# Side-chain replacements in a minibinder against a bacterial RNA polymerase sigma factor

Target sequence: MVAIVDPDEDLVRRVGQGDPAAAQTLVSRKLPRILSLAQRMLGDAVEAEDVAQETMLKAWRQAPRWTPGKARFDTWLHRVALNLCYDRLRRRREIPTDTPPDRPDEGPAPDRGLLAAETGVRVTAALKRLPDRQREAIVLCHYQELSNIDAAALMEISVEALESLLSRGRRALRLALSDIGPGSIRGDGR

Starting binder sequence: MSEEFYKMMARYVEKFREAGMSDEEIEEEKEFFSRIIKTAKSEEEFKQILTFLAIILDKKLKLRR

A model of the two together, with the target as the first chain:
């Protein structure tokens, strides 16, 4: 039997024992990653913060009960975060809306920060247009850097299905982001 | 159940308001943490939850910059 190597095993054990320094390390290590996952899934910074903080609380409560050796803690953490994301996405579909916000949500935008913020806004918009499962596959494999095997297990699909989702999602993103260029801002006529 | 929780939240409310959080967002955070505090099963767990909530709030403030 091949033992599961879990880089978080010692950290989670110490958190479960009530070690405040371990709890701080857990939050410092995981909150930014989970926030990034939620932001890319939801495209809404406020909702992403709520998902990330709820995920951290669930992790902290689970730590005393965590059983090493069966699964990596990080895999469980991603599943918790994704479940919370899908709860939010389902609620959006139940709320009638025919008008998106008139602008992307950006903080103050100095001229130089505008270029960087616009690229991030374009990627977020492109991710939002993907079907949910294609977006999830991209987020897990590209941004969270999970292996295809681990991502497929987390998504409860075959590796072949995951590879198909990735292929379609990457193609859609490539097409959407290749249209950022000057060709869409020609202004030759009305 | 108490005075510790309310003092902690009052301190963080000021910090979040300075960081640009709206009054509506602040009330949602207060409600969220109030619900979590009510799940404490003992005085010891209550204090542990307060400590962990402070860790989360500190990190969130750093991330909002």
């Amino acid at each position: 039997m091949v033992a599961i190597v879990d880089p978080d095993e010692d950290l989670v054990r110490r958190v479960g024992q009530g070690d405040p320094a371990a709890a701080q390390t857990l939050v410092s290590r995981k909150l930014p990653r989970i926030l990034s996952l939620a932001q890319r899934m939801l495209g809404d910074a406020v909702e992403a913060e709520d998902v990330a903080q709820e995920t951290m609380l669930k992790a902290w409560r689970q730590a005393p009960r965590w059983t090493p050796g069966k699964a990596r803690f990080d895999t469980w953490l991603h599943r918790v975060a994704l479940n919370l994301c899908y709860d939010r996405l389902r609620r959006r579909r139940e709320i009638p809306t025919d008008t998106p916000p008139d602008r992307p949500d950006e903080g103050p935008a100095p001229d130089r920060g505008l270029l960087a913020a616009e690229t991030g806004v374009r990627v977020t918009a492109a991710l939002k247009r993907l079907p949910d499962r294609q977006r999830e596959a991209i987020v897990l494999c590209h941004y969270q850097e999970l292996s295809n095997i681990d991502a497929a297990a987390l998504m409860e699909i075959s590796v072949e299905a995951l590879e198909s989702l990735l292929s379609r999602g990457r193609r859609a993103l490539r097409l959407a982001l290749s249209d950022i260029g000057p060709g869409s801002i020609r202004g030759d006529g009305r | 159940m108490s005075e510790e929780f309310y003092k902690m939240m009052a301190r963080y409310v000021e910090k979040f308001r300075e960081a640009g959080m709206s009054d509506e967002e602040i009330e949602e955070e207060k409600e969220f943490f109030s619900r979590i505090i009510k799940t404490a099963k003992s005085e010891e767990e209550f204090k542990q939850i307060l400590t962990f909530l402070a860790i989360i709030l500190d990190k969130k403030l750093k991330l909002r910059r």

All structures and outcomes described here came from computational prediction, and none was measured experimentally.

## Val29, Phe49, Leu52 and Leu56

The first variant gave the binder valine in place of Glu29, phenylalanine in place of Ile49, leucine in place of Phe52 and leucine in place of Ile56. Predicted affinity decreased sharply. The original residues had contacted the target's Gln53 and a hydrophobic patch including Met56, Leu57 and Trp60. The variant could not be placed reliably, and the starting design remained the baseline.

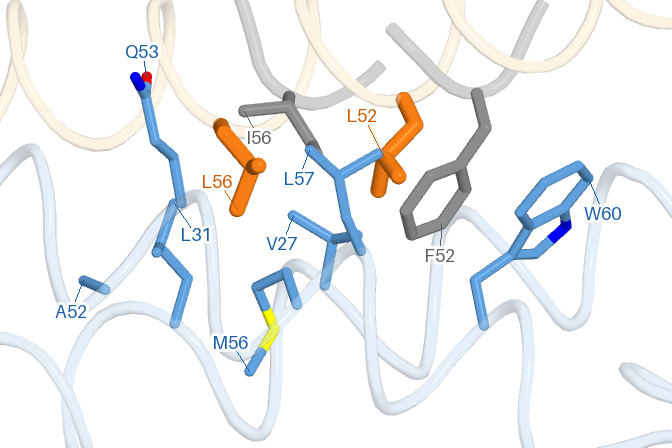
Leucine in place of Phe52 and Ile56, overlaid on the starting pose near target Met56, Leu57 and Trp60 (old side chains gray, new orange, target blue). Throughout, dashed lines are the polar contacts of just the one model drawn; the text goes by what most predictions agree on, which may be fewer bonds.

## Leu56

With only leucine in place of Ile56, predicted binding was much stronger, and this variant became the baseline. In the binder's third helix, isoleucine had rested against target Met56 and Leu57, whereas leucine met Leu31, Gln53 and Met56. Branching farther from the backbone probably suited this site better.

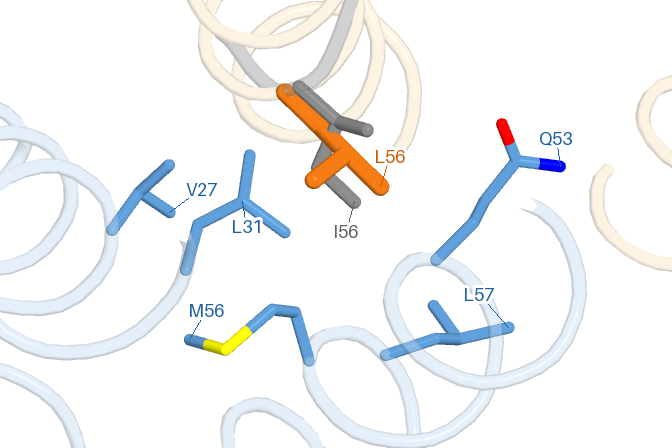
Leucine in place of Ile56, with target Leu31, Gln53, Met56 and Leu57.

## Arg28 and Phe57

Arginine in place of Glu28, together with phenylalanine in place of Leu57, increased predicted affinity, and both were carried forward. On the binder's second helix, Glu28 had faced the similarly charged target Asp50. Arginine formed a salt bridge with it and lay against target Val46, despite approaching target Arg88. Binder position 57 only grazed the target before and after, so charge complementarity was the likelier, though unproven, explanation.

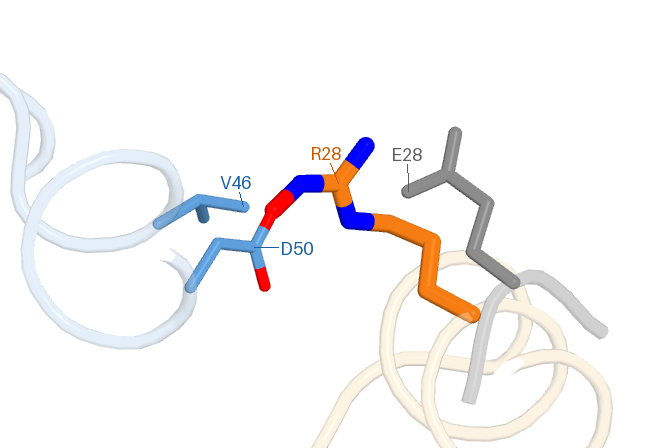
Arginine in place of Glu28, with target Val46 and Asp50.

## Arg59

Arginine in place of Lys59 reduced predicted binding and was not kept. The binder's lysine had lain along target Val27, Ser28, Leu31 and Pro32. Arginine preserved the charge but lost Pro32, suggesting that side-chain shape mattered here.

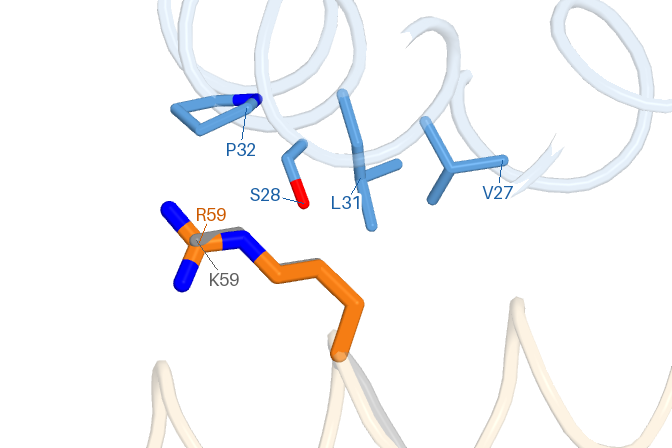
Arginine in place of Lys59, with target Val27, Ser28, Leu31 and Pro32.

## Lys29 and Pro43

A variant with lysine in place of Glu29 and proline in place of Glu43 was expected to be a far weaker binder and was discarded. Lysine exchanged repulsion from target Glu49 and Asp50 for a salt bridge to Glu49, while binder position 43 made no lasting contact in either form. Binder Arg35 lost its salt bridge to target Glu54, but the contacts did not clearly explain so large a decline.

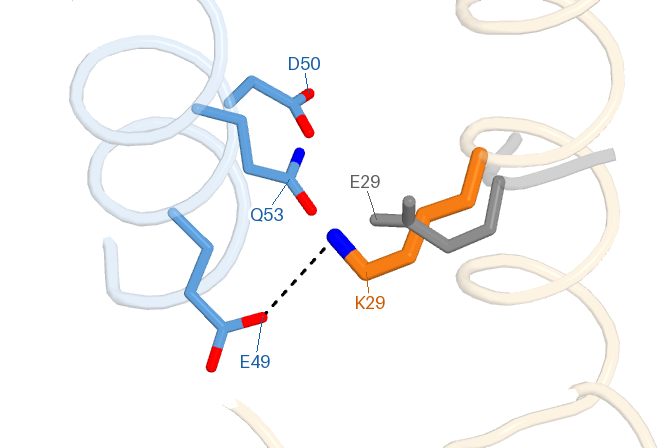
Lysine in place of Glu29, with target Glu49, Asp50 and Gln53.

## Glu46

Glutamate in place of the binder's Phe46 left predicted binding essentially unchanged, and the baseline stood. Neither side chain engaged the target consistently. The salt bridge from binder Arg35 to target Glu54 again disappeared, suggesting that it contributed little.

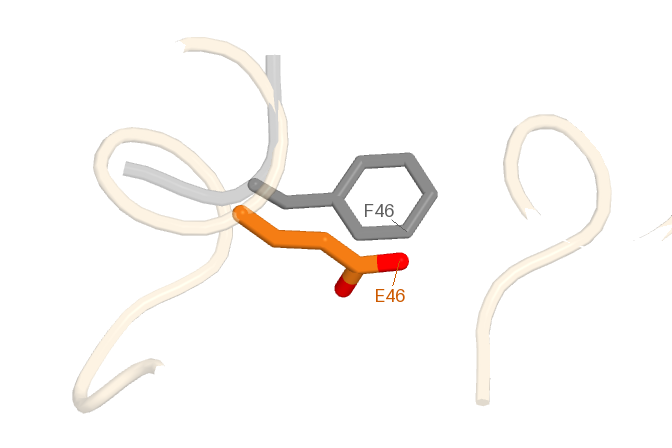
Glutamate in place of Phe46, with no target residue close enough to draw.

## Ser39

Predicted affinity hardly moved with serine in place of Thr39, and the replacement was not adopted. Both binder residues hydrogen-bonded to target Arg61, so the hydroxyl apparently sufficed without threonine's methyl group.

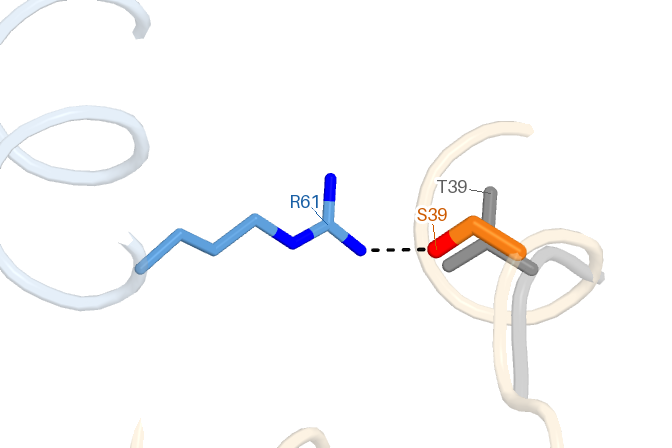
Serine in place of Thr39, with target Arg61.

## Lys29

On its own, lysine in place of Glu29 greatly reduced predicted binding, leaving the baseline as it was. The binder's lysine formed salt bridges with target Glu49 and Asp50 and kept the hydrogen bond to Gln53, although binder Leu56 lost contact with that glutamine. These seemingly favorable pairings did not account for the outcome, but the earlier decline evidently had not required Pro43.

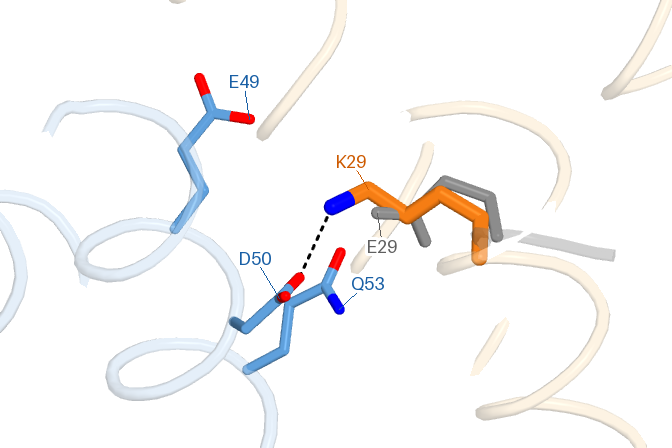
Lysine in place of Glu29, with target Glu49, Asp50 and Gln53.

## Val55 and Lys64

Valine in place of Ile55 and lysine in place of Arg64 gave weaker predicted binding, and neither was retained. The shorter valine still touched target Gln24 and Val27 but no longer reached Ala23, while lysine maintained the salt bridge to target Glu49. Binder Glu29 also lost its hydrogen bond to target Gln53. Reduced packing was a plausible cause, although the replacements were not separated.

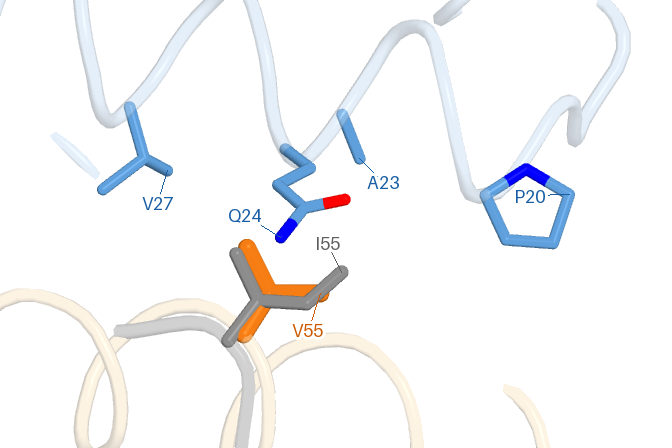
Valine in place of Ile55, with target Ala23, Gln24 and Val27.

## Leu49 and Arg59

Predicted affinity decreased with leucine in place of Ile49 and arginine in place of Lys59, so the baseline held. The binder's leucine rested on target Trp60 as isoleucine had, while arginine again missed target Pro32. Given its effect alone, Arg59 was the more probable cause.

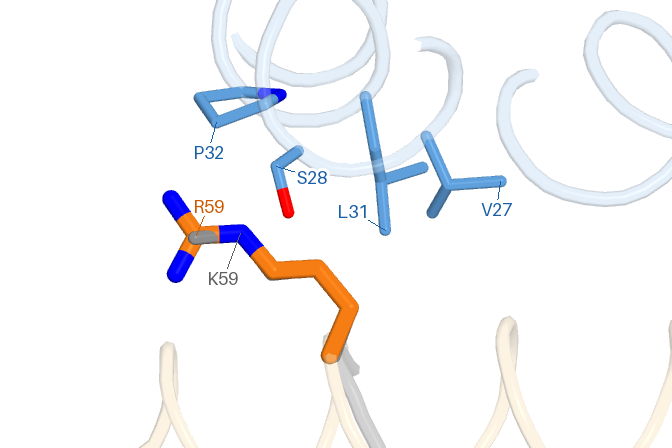
Arginine in place of Lys59, with target Val27, Ser28, Leu31 and Pro32.

## Lys29, Ser39, Leu49 and Ile60

This variant combined lysine in place of Glu29, serine in place of Thr39, leucine in place of Ile49 and isoleucine in place of Lys60. It was expected to be a stronger binder and became the baseline. Binder Ser39 and Leu49 preserved the contacts with target Arg61 and Trp60. Isoleucine traded a hydrogen bond to target Gln53 for packing against Glu49 and Gln53, while binder Lys29 paired with Glu49 and hydrogen-bonded to Gln53.

Binder positions 29 and 60 thus converged on the same glutamine. Two lysines there may have repelled each other, which would explain why Lys29 was tolerated once Lys60 was gone. No variant isolated Ile60, however, so the gain belonged to the combination.

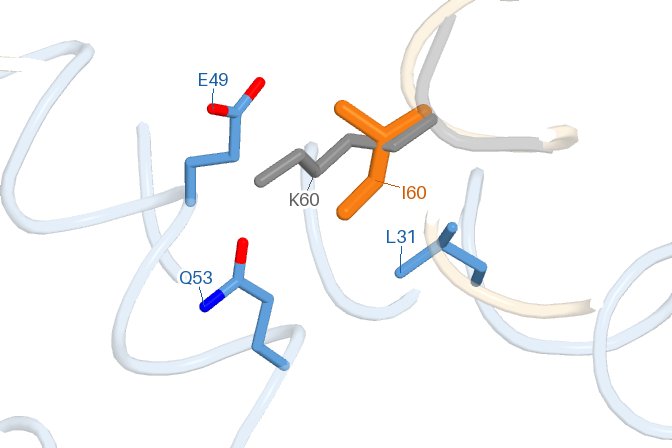
Isoleucine in place of Lys60, with target Leu31, Glu49 and Gln53.

## Gln21 and Met56

Glutamine in place of Met21, with methionine in place of Leu56, reduced predicted binding and was not pursued. From a binder loop, glutamine turned a marginal contact with target Glu49 into a hydrogen bond. The new methionine, however, missed target Leu31, and binder Lys29 disengaged from target Gln53. These losses may have outweighed the added bond.

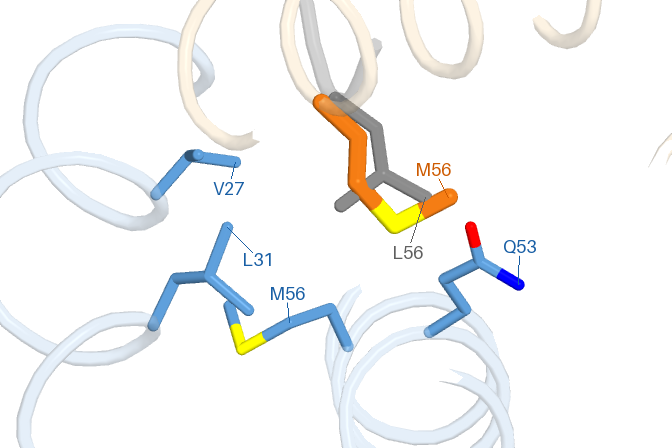
Methionine in place of Leu56, with target Leu31, Gln53 and Met56.

## Ser56 and Ser63

With serine in place of both Leu56 and Leu63, predicted affinity decreased steeply, and the baseline kept its leucines. Between them, these had covered target Leu31, Pro32 and Met56. Binder Ser56 hydrogen-bonded to target Gln53 and Ser63 merely brushed target Leu35. Small polar groups presumably could not replace the lost hydrophobic burial.

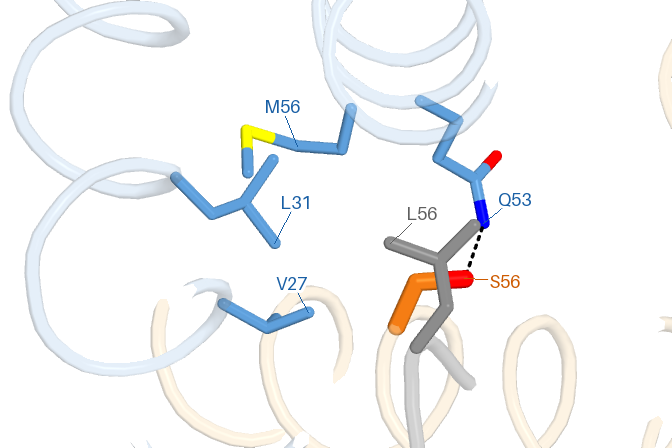
Serine in place of Leu56, with target Leu31, Gln53 and Met56.

## Leu52

Predicted binding was weaker with leucine in place of Phe52, which was therefore not adopted. The binder's aromatic ring had spanned target Val27, Met56, Leu57 and Trp60. Leucine reached only the last two and appeared too small for the patch.

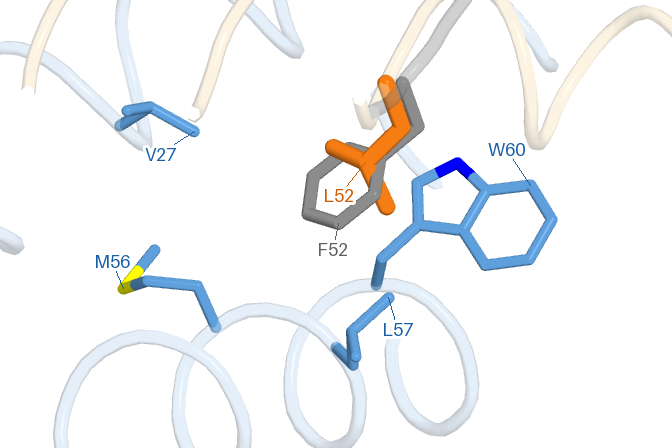
Leucine in place of Phe52, with target Val27, Met56, Leu57 and Trp60.

## Trp56, Leu57, Trp63 and Lys64

The binder received tryptophan in place of both Leu56 and Leu63, leucine in place of Phe57 and lysine in place of Arg64. Predicted binding was greatly reduced, and the variant was set aside. No dependable arrangement of the complex emerged. Bulky indole rings may have crowded target Leu31, which both original leucines had touched, but this remained conjecture.

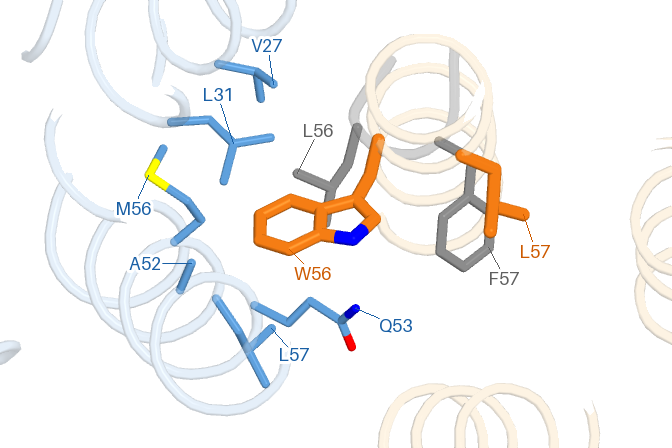
Tryptophan in place of Leu56 and leucine in place of Phe57, near target Leu31, Gln53 and Met56.

## Leu48, Val49, Met60 and Glu64

Leucine in place of Gln48, valine in place of Leu49, methionine in place of Ile60 and glutamate in place of Arg64 produced what was expected to be a much weaker binder. It was not kept, and its position on the target was uncertain. The replacements disturbed binder residues that had contacted target Trp60, Glu49 and Gln53. Glu64 in particular could have turned a salt bridge with Glu49 into repulsion.

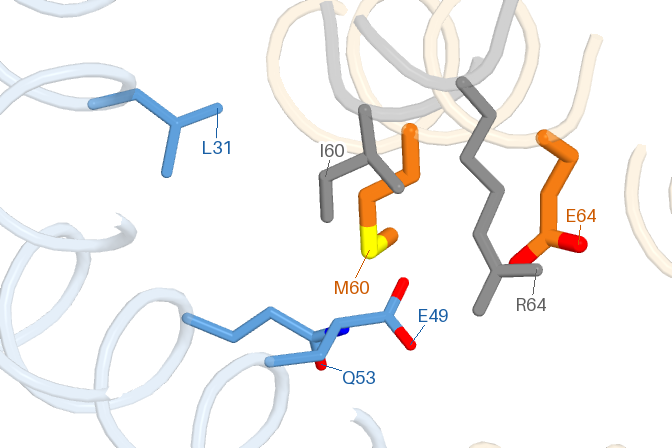
Methionine in place of Ile60 and glutamate in place of Arg64, with target Leu31, Glu49 and Gln53.

## What the predictions favored

The best design carried Arg28, Lys29, Ser39, Leu49, Leu56, Phe57 and Ile60. Its interface was modelled with confidence, and its predicted binding was far stronger than that of the starting design.

Final binder sequence: MSEEFYKMMARYVEKFREAGMSDEEIERKKEFFSRIIKSAKSEEEFKQLLTFLAILFDKILKLRR

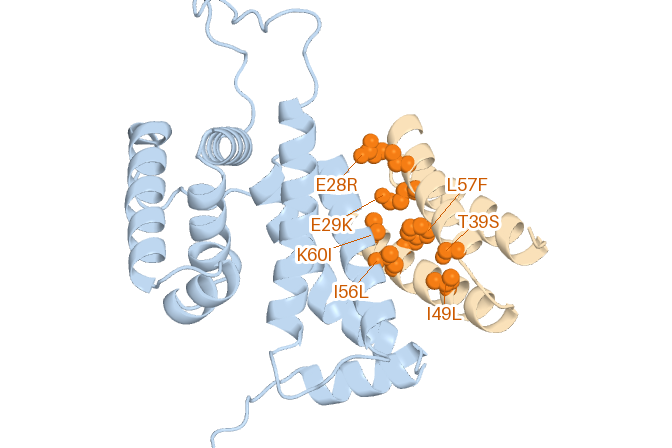
The final complex, with the target pale blue, the binder pale orange and side chains differing from the start as orange spheres.

The predictions favored closely fitted hydrophobic side chains on the binder's third helix: phenylalanine at 52 across target Val27, Met56, Leu57 and Trp60, isoleucine at 55 reaching Ala23, and leucines at 56 and 63 against Leu31. Lysine suited binder position 59, beside target Pro32, and either small hydroxyl residue served at 39, facing target Arg61.

Target Asp50 and Glu49 appeared to favor positive partners at binder positions 28 and 64. Lysine at 29 was favored only in a combination that placed isoleucine at 60. The features to avoid in a binder were lysines at both 29 and 60, arginine at 59, a smaller side chain at 52 and, on evidence from combined replacements, serine or tryptophan at 56 and 63 or an acidic residue at 64.